User: The target is an ABM domain-containing protein from Halobacteria.

Target sequence: MADVVLLKQRVEPGKTDQLREWMAELRSRRDEAVETLQHEGLYTEASFVESRADGTFLLTFLEAEDIDRAFEAYESSTHELDREHREVLDEVLADVQPERNIEVLAEVQPERNIELLYQVTNPERP

Starting antibody Fv, with heavy (HC) and light (LC) chains each numbered sequentially: VH: QVQLVQSGAEVKKPGASVKVSCKAFGYTFTSYLIHWVRQAPGQGLEWVGWISFKSGTTNYAQKFQGRVTMTRDTSISTAYMELSRLRSDDTAVYYCARALWFSNALDIWGQGTMVTVSS VL: DIQMTQSPSSVSASVGDRVTIACRASESASKRLNWYQQRPGKAPQLLIYARDNLQSGVPSRFSGSGSGTDFTLTINSLQPEDFATYYCQQSFIFPFTFGGGTKLEIK

Backbone model:
């Protein structure tokens, strides 16, 4: 049975363009992205940017057989793409725990704008 | 309060094994990694490895590969570290610690378990 | 492995002084540099995580800075309870390695 999680992380002021640029880089390196996604046991990863009055946020949807195992694999990964990803996110995101229990889908806000930045699916998923 | 309580001091001979326990208490004990760190007398801190409490997945520092085994029993909220083929330079205080999910910083530490290896 | 070089190995200072402790990584640790305080006979305690985030309950006289390979812990207005050994640790690339420690002695 697949696990899913939606993570919400605040983007540091002035760092949204750098985030977009990195997500474009990920899109151009799809073969590496699929390789790391398979190593981590992920079925789907999708990243969105949300613009709100109180800030800009990165929303990350993850689907896996076991989300906790996927996080463990990502955090211990030495694959170059994963190292670069962690380094970029360390630069552009606030240094706080991601929110895992967000109300994005249950909350309606005026002027909320959500844009898909990146998506990859394991081609060998069930 | 969140707290890690370790088993008591051990005295072992070279060649033996030791198994240290680390029991977690508190409402926030969830899907955290448990790290093990040791400190030889008068020396600094040395990272041994970690175990995922939920999944049982482990990662060990290369120095300890083949000699260390980390396990856990979720029913009693306890993590274990076993070190085999002990040598005198394994004499140290062994700590367990909880890692913050995001940064892997060690925010809660056990009190430490002294393991002495002598003939 | 990322090697962590911490300096100085010891320092003596007076109450009220400003003390800085340096930590250098052999390769980039990004922002994943943590600082711990260890008082004699006690387990280490987290002071600062991810370079400059102050752990809850830690006095504001402690601060962290740096990036990449060069990091600094600063203690402003040193207090008697700050007598301890301080360790940096990178948590970016396995294995998560510690610096050699800095023993802070109060004059």
């Amino acid at each position: 049975m697949a696990d899913v999680v939606l993570l919400k992380q605040r983007v540091e002021p002035g760092k949204t363009d750098q985030l977009r640029e990195w997500m474009a880089e990920l899109r151009s390196r799809r073969d590496e992205a699929v390789e790391t996604l398979q190593h981590e046991g992920l079925y789907t990863e999708a990243s969105f940017v949300e613009s709100r009055a109180d800030g800009t946020f990165l929303l990350t949807f993850l689907e896996a057989e076991d989300i906790d195992r996927a996080f463990e694999a990502y955090e211990s990964s030495t694959h170059e793409l994963d190292r670069e990803h962690r380094e970029v996110l360390d630069e552009v995101l606030a240094d706080v725990q991601p929110e895992r229990n967000i109300e994005v889908l249950a909350e309606v806000q005026p002027e909320r704008n959500i844009e898909l930045l990146y998506q990859v699916t394991n081609p060998e998923r069930p | 309060q969140v707290q890690l309580v370790q088993s008591g001091a051990e005295v072992k001979k070279p060649g033996a094994s030791v198994k240290v326990s680390c029991k977690a208490f508190g409402y926030t004990f969830t899907s955290y990694l448990i790290h093990w760190v040791r400190q030889a007398p008068g020396q600094g801190l040395e990272w041994v490895g970690w175990i995922s409490f939920k999944s049982g997945t482990t990662n060990y520092a290369q120095k300890f590969q083949g000699r260390v085994t980390m396990t856990r029993d979720t029913s009693i909220s306890t993590a274990y570290m076993e070190l085999s083929r002990l040598r005198s330079d394994d004499t140290a205080v062994y700590y367990c610690a909880r890692a913050l999910w995001f940064s892997n910083a060690l925010d809660i530490w056990g009190q430490g378990t002294m393991v002495t290896v002598s003939s | 492995d990322i090697q962590m070089t911490q300096s100085p190995s010891s320092v003596s200072a007076s109450v009220g002084d400003r003390v800085t402790i340096a930590c250098r990584a052999s390769e980039s640790a990004s922002k994943r540099l943590n600082w711990y305080q260890q008082r004699p006979g006690k387990a280490p305690q987290l002071l600062i995580y991810a370079r400059d985030n102050l752990q809850s309950g830690v006095p504001s006289r402690f601060s962290g800075s740096g990036s990449g390979t060069d990091f600094t812990l600063t203690i402003n207005s040193l207090q008697p309870e700050d007598f301890a050994t301080y360790y940096c640790q990178q948590s970016f690339i396995f294995p998560f390695t510690f610096g050699g420690g800095t023993k802070l002695e109060i004059k």

All structures and binding outcomes here are computer predictions, not measurements.

What does LC K31->H, in CDR-L1, do in the first round?

Reply: Predicted binding is reduced, so the starting design remains the parent sequence. The lysine lies against target D90 and forms a salt bridge with target D95. The variant has no reliable bound structure, but a shorter, mostly neutral histidine is probably a poorer partner for these acidic residues.

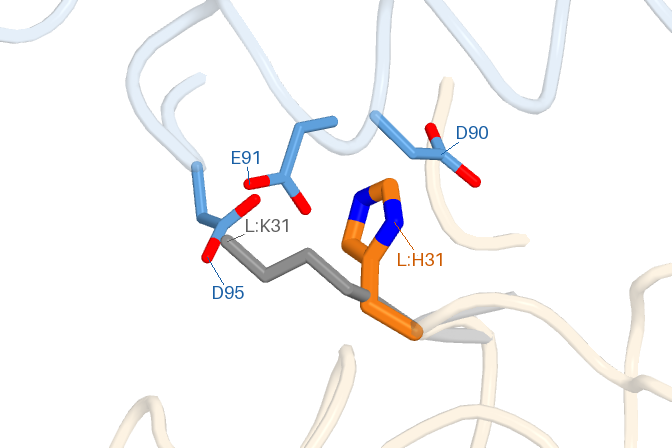
LC K31->H overlaid on the parent's pose near target D90, E91 and D95, with the old side chain gray, the new one orange and target residues blue. Dashes in these pictures mark polar contacts in a single prediction; only those that persist from model to model count as bonds in the text.

User: How does LC I93->V fare in CDR-L3?

Reply: Predicted binding is essentially unchanged, and the parent sequence keeps isoleucine. That side chain rests on target R83, whereas valine, one carbon smaller, only grazes target R83 and R86. The closer contact seems to add little.

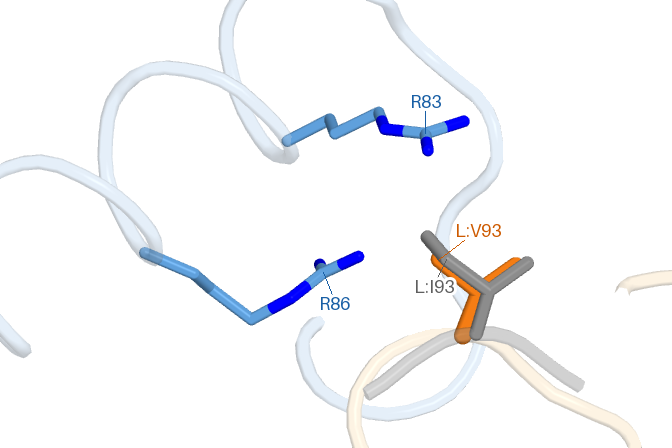
LC I93->V beside target R83 and R86.

User: What about HC F102->Y, in CDR-H3?

Reply: It comes out about level in the prediction and is not kept. Phenylalanine sits against target P98 and has a backbone hydrogen bond with target Q97. Tyrosine only skims the target loop from D95 to P98, and neighboring HC W101 loses its contact with target L7. The contacts do not explain why these losses cost so little.

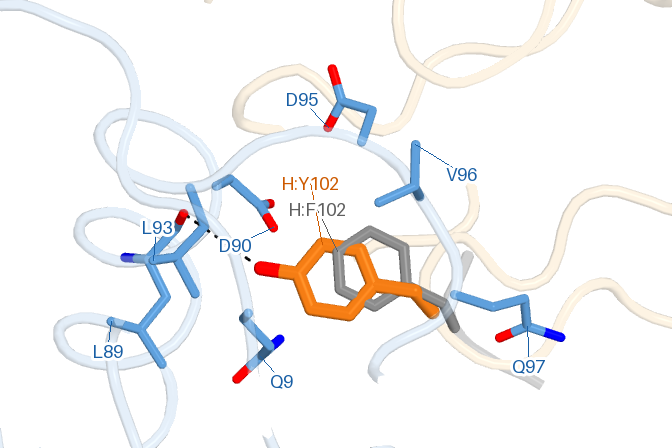
HC F102->Y with nearby target residues, including D95, V96 and Q97.

User: What happens with HC S52->R, in CDR-H2?

Reply: This mutation falls behind in the prediction, so serine stays. The serine touches target E72 and hydrogen-bonds to it. Arginine might seem a natural partner for glutamate, but the variant cannot be placed with confidence. One plausible reading is that a small hydroxyl fits here and a long side chain does not, whatever its charge.

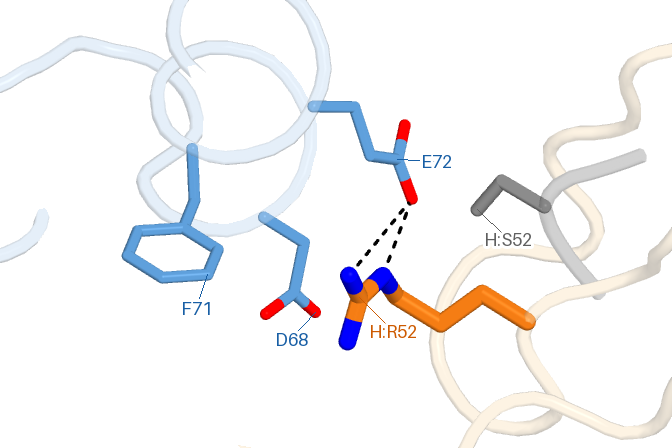
HC S52->R near target D68, F71 and E72.

User: And LC F92->S, in CDR-L3?

Reply: Predicted binding is reduced, and the mutation is dropped. The phenylalanine ring lies on R86 and E87 in a target helix. Even charged residues have carbon-rich stems that a ring can cover, and serine is probably too small to do so, though its own contacts are uncertain.

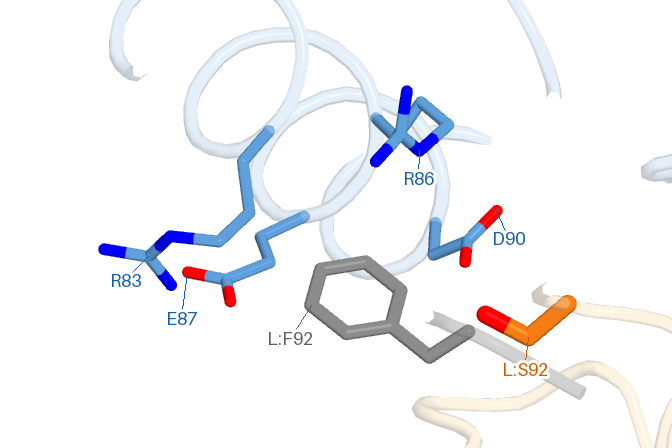
LC F92->S alongside target R83, R86, E87 and D90.

User: How does HC W50->D, in CDR-H2, compare with the parent sequence?

Reply: It comes out behind in the prediction and is set aside. Tryptophan rests against target E72, while the aspartate variant yields no dependable pose. The mutation removes a broad surface and would put a negative charge near a glutamate. Either could account for the loss.

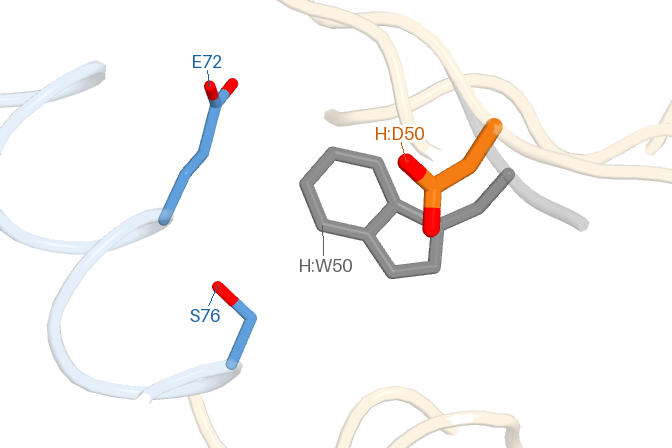
HC W50->D near target E72 and S76.

User: What comes of LC S30->G, in CDR-L1?

Reply: The prediction shows reduced binding, so serine is retained. It contacts target E87 and D90 and hydrogen-bonds to the latter. How the variant would sit is unclear, but glycine has no side chain to offer and may also loosen the loop.

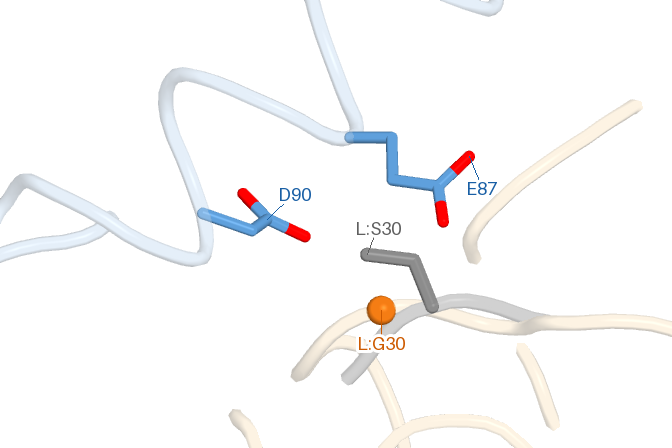
LC S30->G beside target E87 and D90.

User: What is the result for HC N59->D, in CDR-H2?

Reply: Predicted binding is about the same, and the parent sequence stands. Asparagine just brushes target S76. Aspartate gains a hydrogen bond to it but brings a negative charge close to target E72. Meanwhile, HC S52 loses its packing against that glutamate, HC T57's neighbor HC S55 loses its hydrogen bond to it, and HC N104 loses one to target E75. The new bond may partly offset these costs.

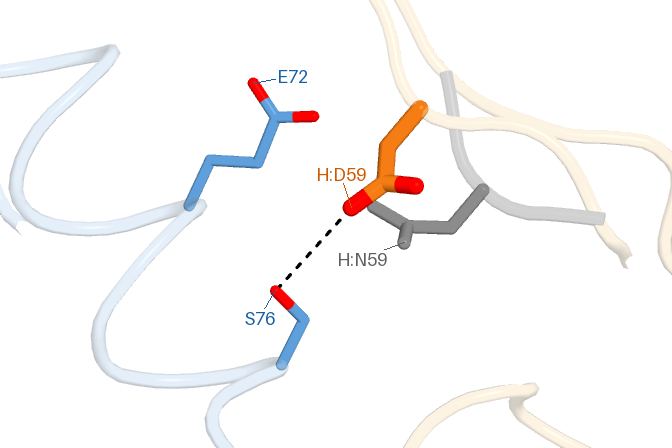
HC N59->D with target E72 and S76.

User: Where does LC R51->A, in CDR-L2, land?

Reply: It lands behind the parent sequence in the prediction, so arginine stays. The contacts do not explain this, since the arginine has no consistent partner on the target and the variant has no trustworthy pose. It might support the neighboring loops or supply positive charge near an acidic surface.

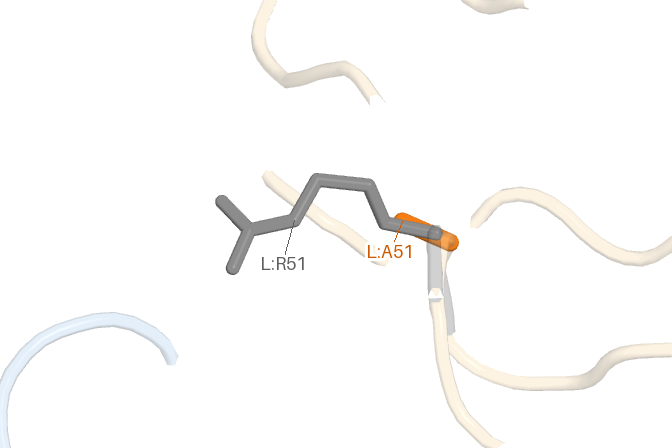
LC R51->A, with no target residue close enough to be drawn.

User: What does LC F92->V do?

Reply: Predicted binding is reduced, and phenylalanine is kept. No reliable structure shows what replaces the ring's contacts with target R86 and E87. Taken with the serine result, this suggests that hydrophobic character alone is not enough, and that the ring's reach or flat face matters.

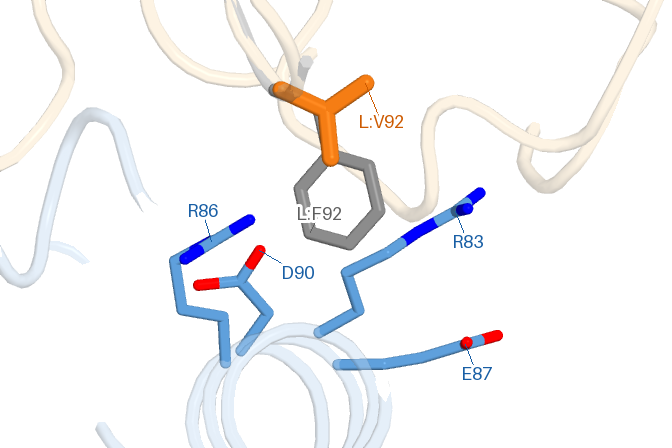
LC F92->V overlaid on the parent's pose, with target R83, R86, E87 and D90.

User: How does the round with HC W101->L, in CDR-H3, turn out?

Reply: Predicted binding is improved, and this variant becomes the parent sequence. Tryptophan touches target L7, F71, P98 and R100. Leucine keeps only the F71 contact among these, but adds a backbone hydrogen bond with target Q97, while LC R32 gains a contact with target V96. A smaller hydrophobic residue may let the antibody settle better against this target loop, even though it touches fewer residues itself.

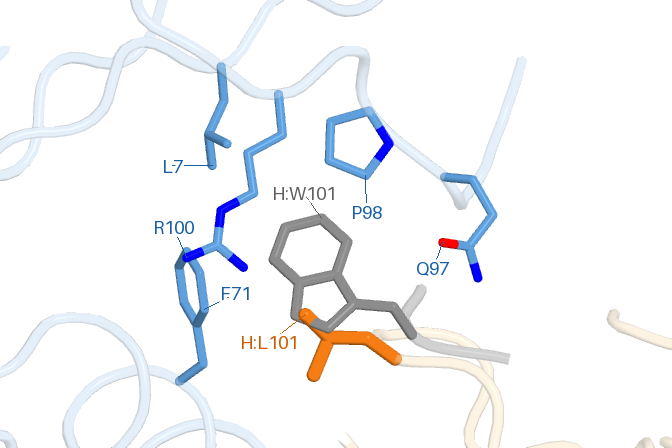
HC W101->L among target L7, F71, Q97, P98 and R100.

User: On that parent sequence, what about LC S30->Y?

Reply: It comes out far behind in the prediction and is discarded. Serine sits against target D90 and hydrogen-bonds to it, whereas the tyrosine variant has no convincing placement. Tyrosine also has a hydroxyl, but carries it at the end of a bulky ring. Since glycine loses too, the position appears to favor a small hydrogen-bonding side chain.

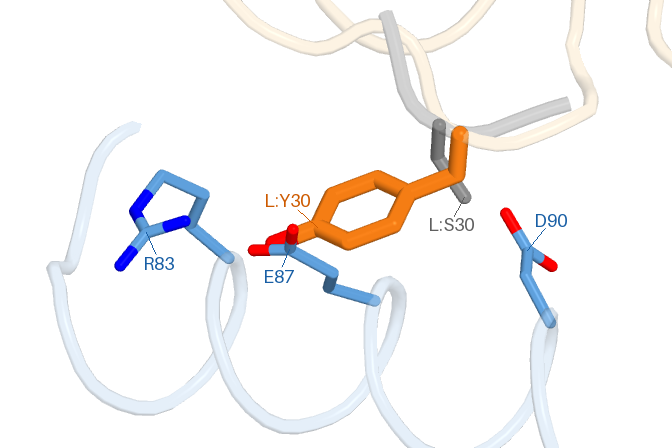
LC S30->Y overlaid on the parent's pose, near target R83, E87 and D90.

User: What follows from HC S55->T, in CDR-H2?

Reply: The variant comes out ahead in the prediction, so HC T55 joins HC L101 in the parent sequence. Serine offers a hydrogen bond to target E72. Threonine preserves it, nestles against target R69 and E72, and adds a backbone hydrogen bond with that arginine. Elsewhere, LC S28 gains a hydrogen bond to target E87. The extra methyl group probably fills space along the helix without sacrificing the hydroxyl.

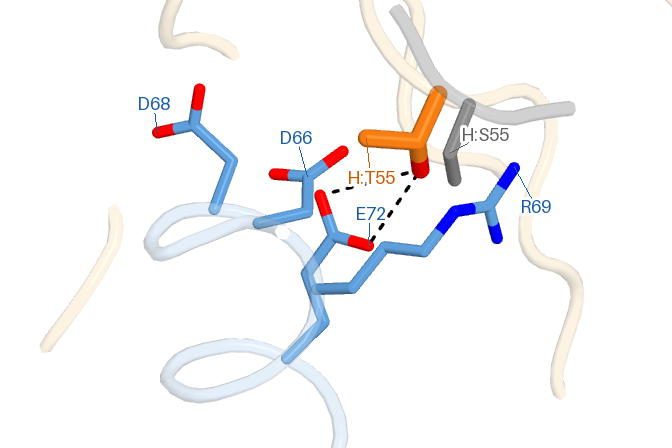
HC S55->T near target D66, D68, R69 and E72.

User: And HC W50->R?

Reply: Predicted binding is improved, and the mutation is carried into the parent sequence. Tryptophan's contact with target E72 gives way to a salt bridge between arginine and target E75. The gain comes even though HC S52 loses its packing against target E72 and HC L101 loses its backbone hydrogen bond with target Q97. Set beside the aspartate result on an earlier parent, this suggests that matching the acidic helix with a positive charge matters more here than keeping a ring.

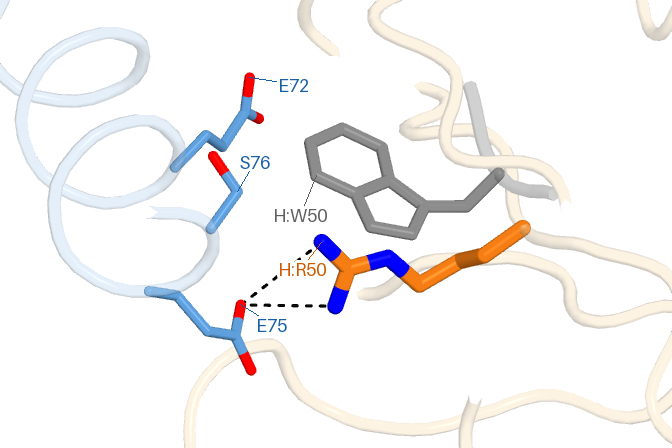
HC W50->R with target E72, E75 and S76.

User: How does LC R32->Y, in CDR-L1, fare?

Reply: Predicted binding is sharply reduced, so arginine remains. It forms a salt bridge with target D90 and lies against both that residue and target V96. The variant's bound arrangement is uncertain, but tyrosine cannot supply the positive charge, and its rigid ring may fit poorly where a flexible chain sits.

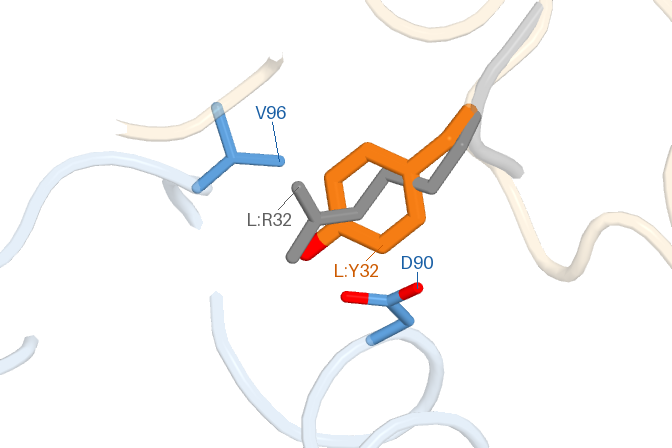
LC R32->Y overlaid on the parent's pose, beside target D90 and V96.

User: What happens with LC F92->Q?

Reply: This one falls far behind in the prediction and is not adopted. In the current parent sequence, phenylalanine spans target R83, R86 and E87, and has a backbone hydrogen bond with target R86. The glutamine variant cannot be positioned reliably. Glutamine is longer than serine or valine yet also loses, which points to the broad aromatic face as the useful feature.

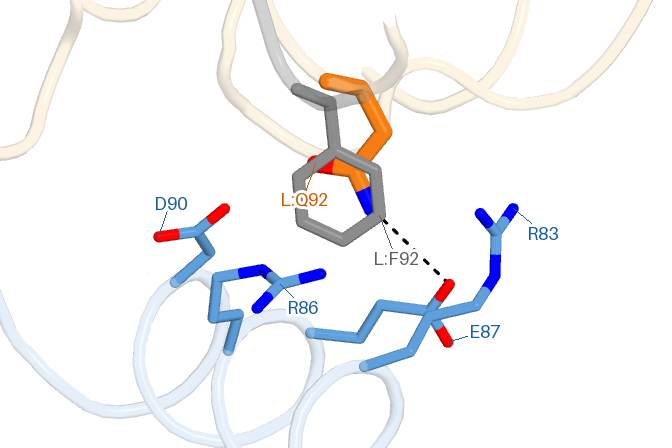
LC F92->Q alongside target R83, R86, E87 and D90.

User: What about LC F94->H, in CDR-L3?

Reply: Predicted binding is roughly unchanged, so the parent sequence keeps phenylalanine. Both rings rest on target S76. Histidine adds a hydrogen bond to target E75, and HC L101 also comes into contact with that glutamate. The new bond may only repay the cost of taking polar groups out of water.

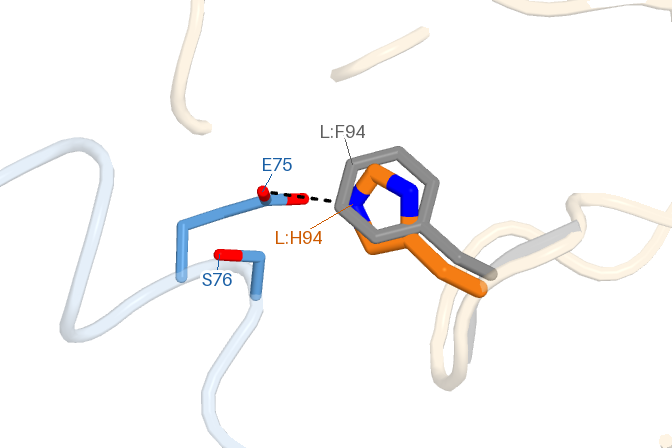
LC F94->H near target E75 and S76.

User: Which design ranks best overall, and what does this target want from a binder?

Reply: The best carries HC W50->R, HC S55->T and HC W101->L. It comes out far ahead of the starting design in the prediction, with moderate confidence in its modelled interface.

Its sequence is: VH: QVQLVQSGAEVKKPGASVKVSCKAFGYTFTSYLIHWVRQAPGQGLEWVGRISFKTGTTNYAQKFQGRVTMTRDTSISTAYMELSRLRSDDTAVYYCARALLFSNALDIWGQGTMVTVSS VL: DIQMTQSPSSVSASVGDRVTIACRASESASKRLNWYQQRPGKAPQLLIYARDNLQSGVPSRFSGSGSGTDFTLTINSLQPEDFATYYCQQSFIFPFTFGGGTKLEIK

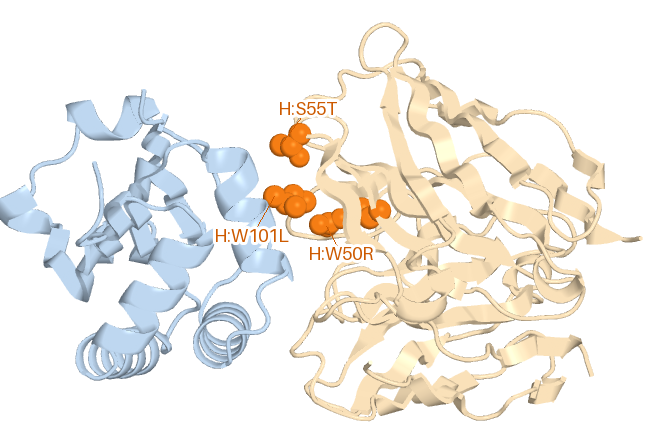
The whole final complex, with the target pale blue, the binder pale orange and the side chains that differ from the start as orange spheres.

On the heavy chain, the predictions favor positive charges and small hydroxyl groups facing the target's acidic helix. HC R50 pairs with target E75 and HC K54 with target D68, while HC S52, T55 and T57 hydrogen-bond to target E72, and HC N104 to target E75. Nearby, hydrophobic HC L101 and F102 cover target F71, with leucine preferred over tryptophan at HC 101. The roles of HC K54, T57 and N104 rest on modelled contacts alone.

On the light chain, they favor a small hydrogen-bonding residue at LC 30 and long, positive side chains at LC 31 and 32, all gathered around target D90. At LC 92 they favor an aromatic ring lying across target R83, R86 and E87. LC 93, LC 94, HC 59 and HC 102 each tolerate the similarly shaped replacement tried, without a clear gain.

The predictions argue against an acidic residue at HC 50, bulky side chains at HC 52 or LC 30, glycine at LC 30, and loss of the ring at LC 92. They also disfavor the neutral replacements tried at LC K31, R32 and R51, even though LC R51 makes no steady contact with the target.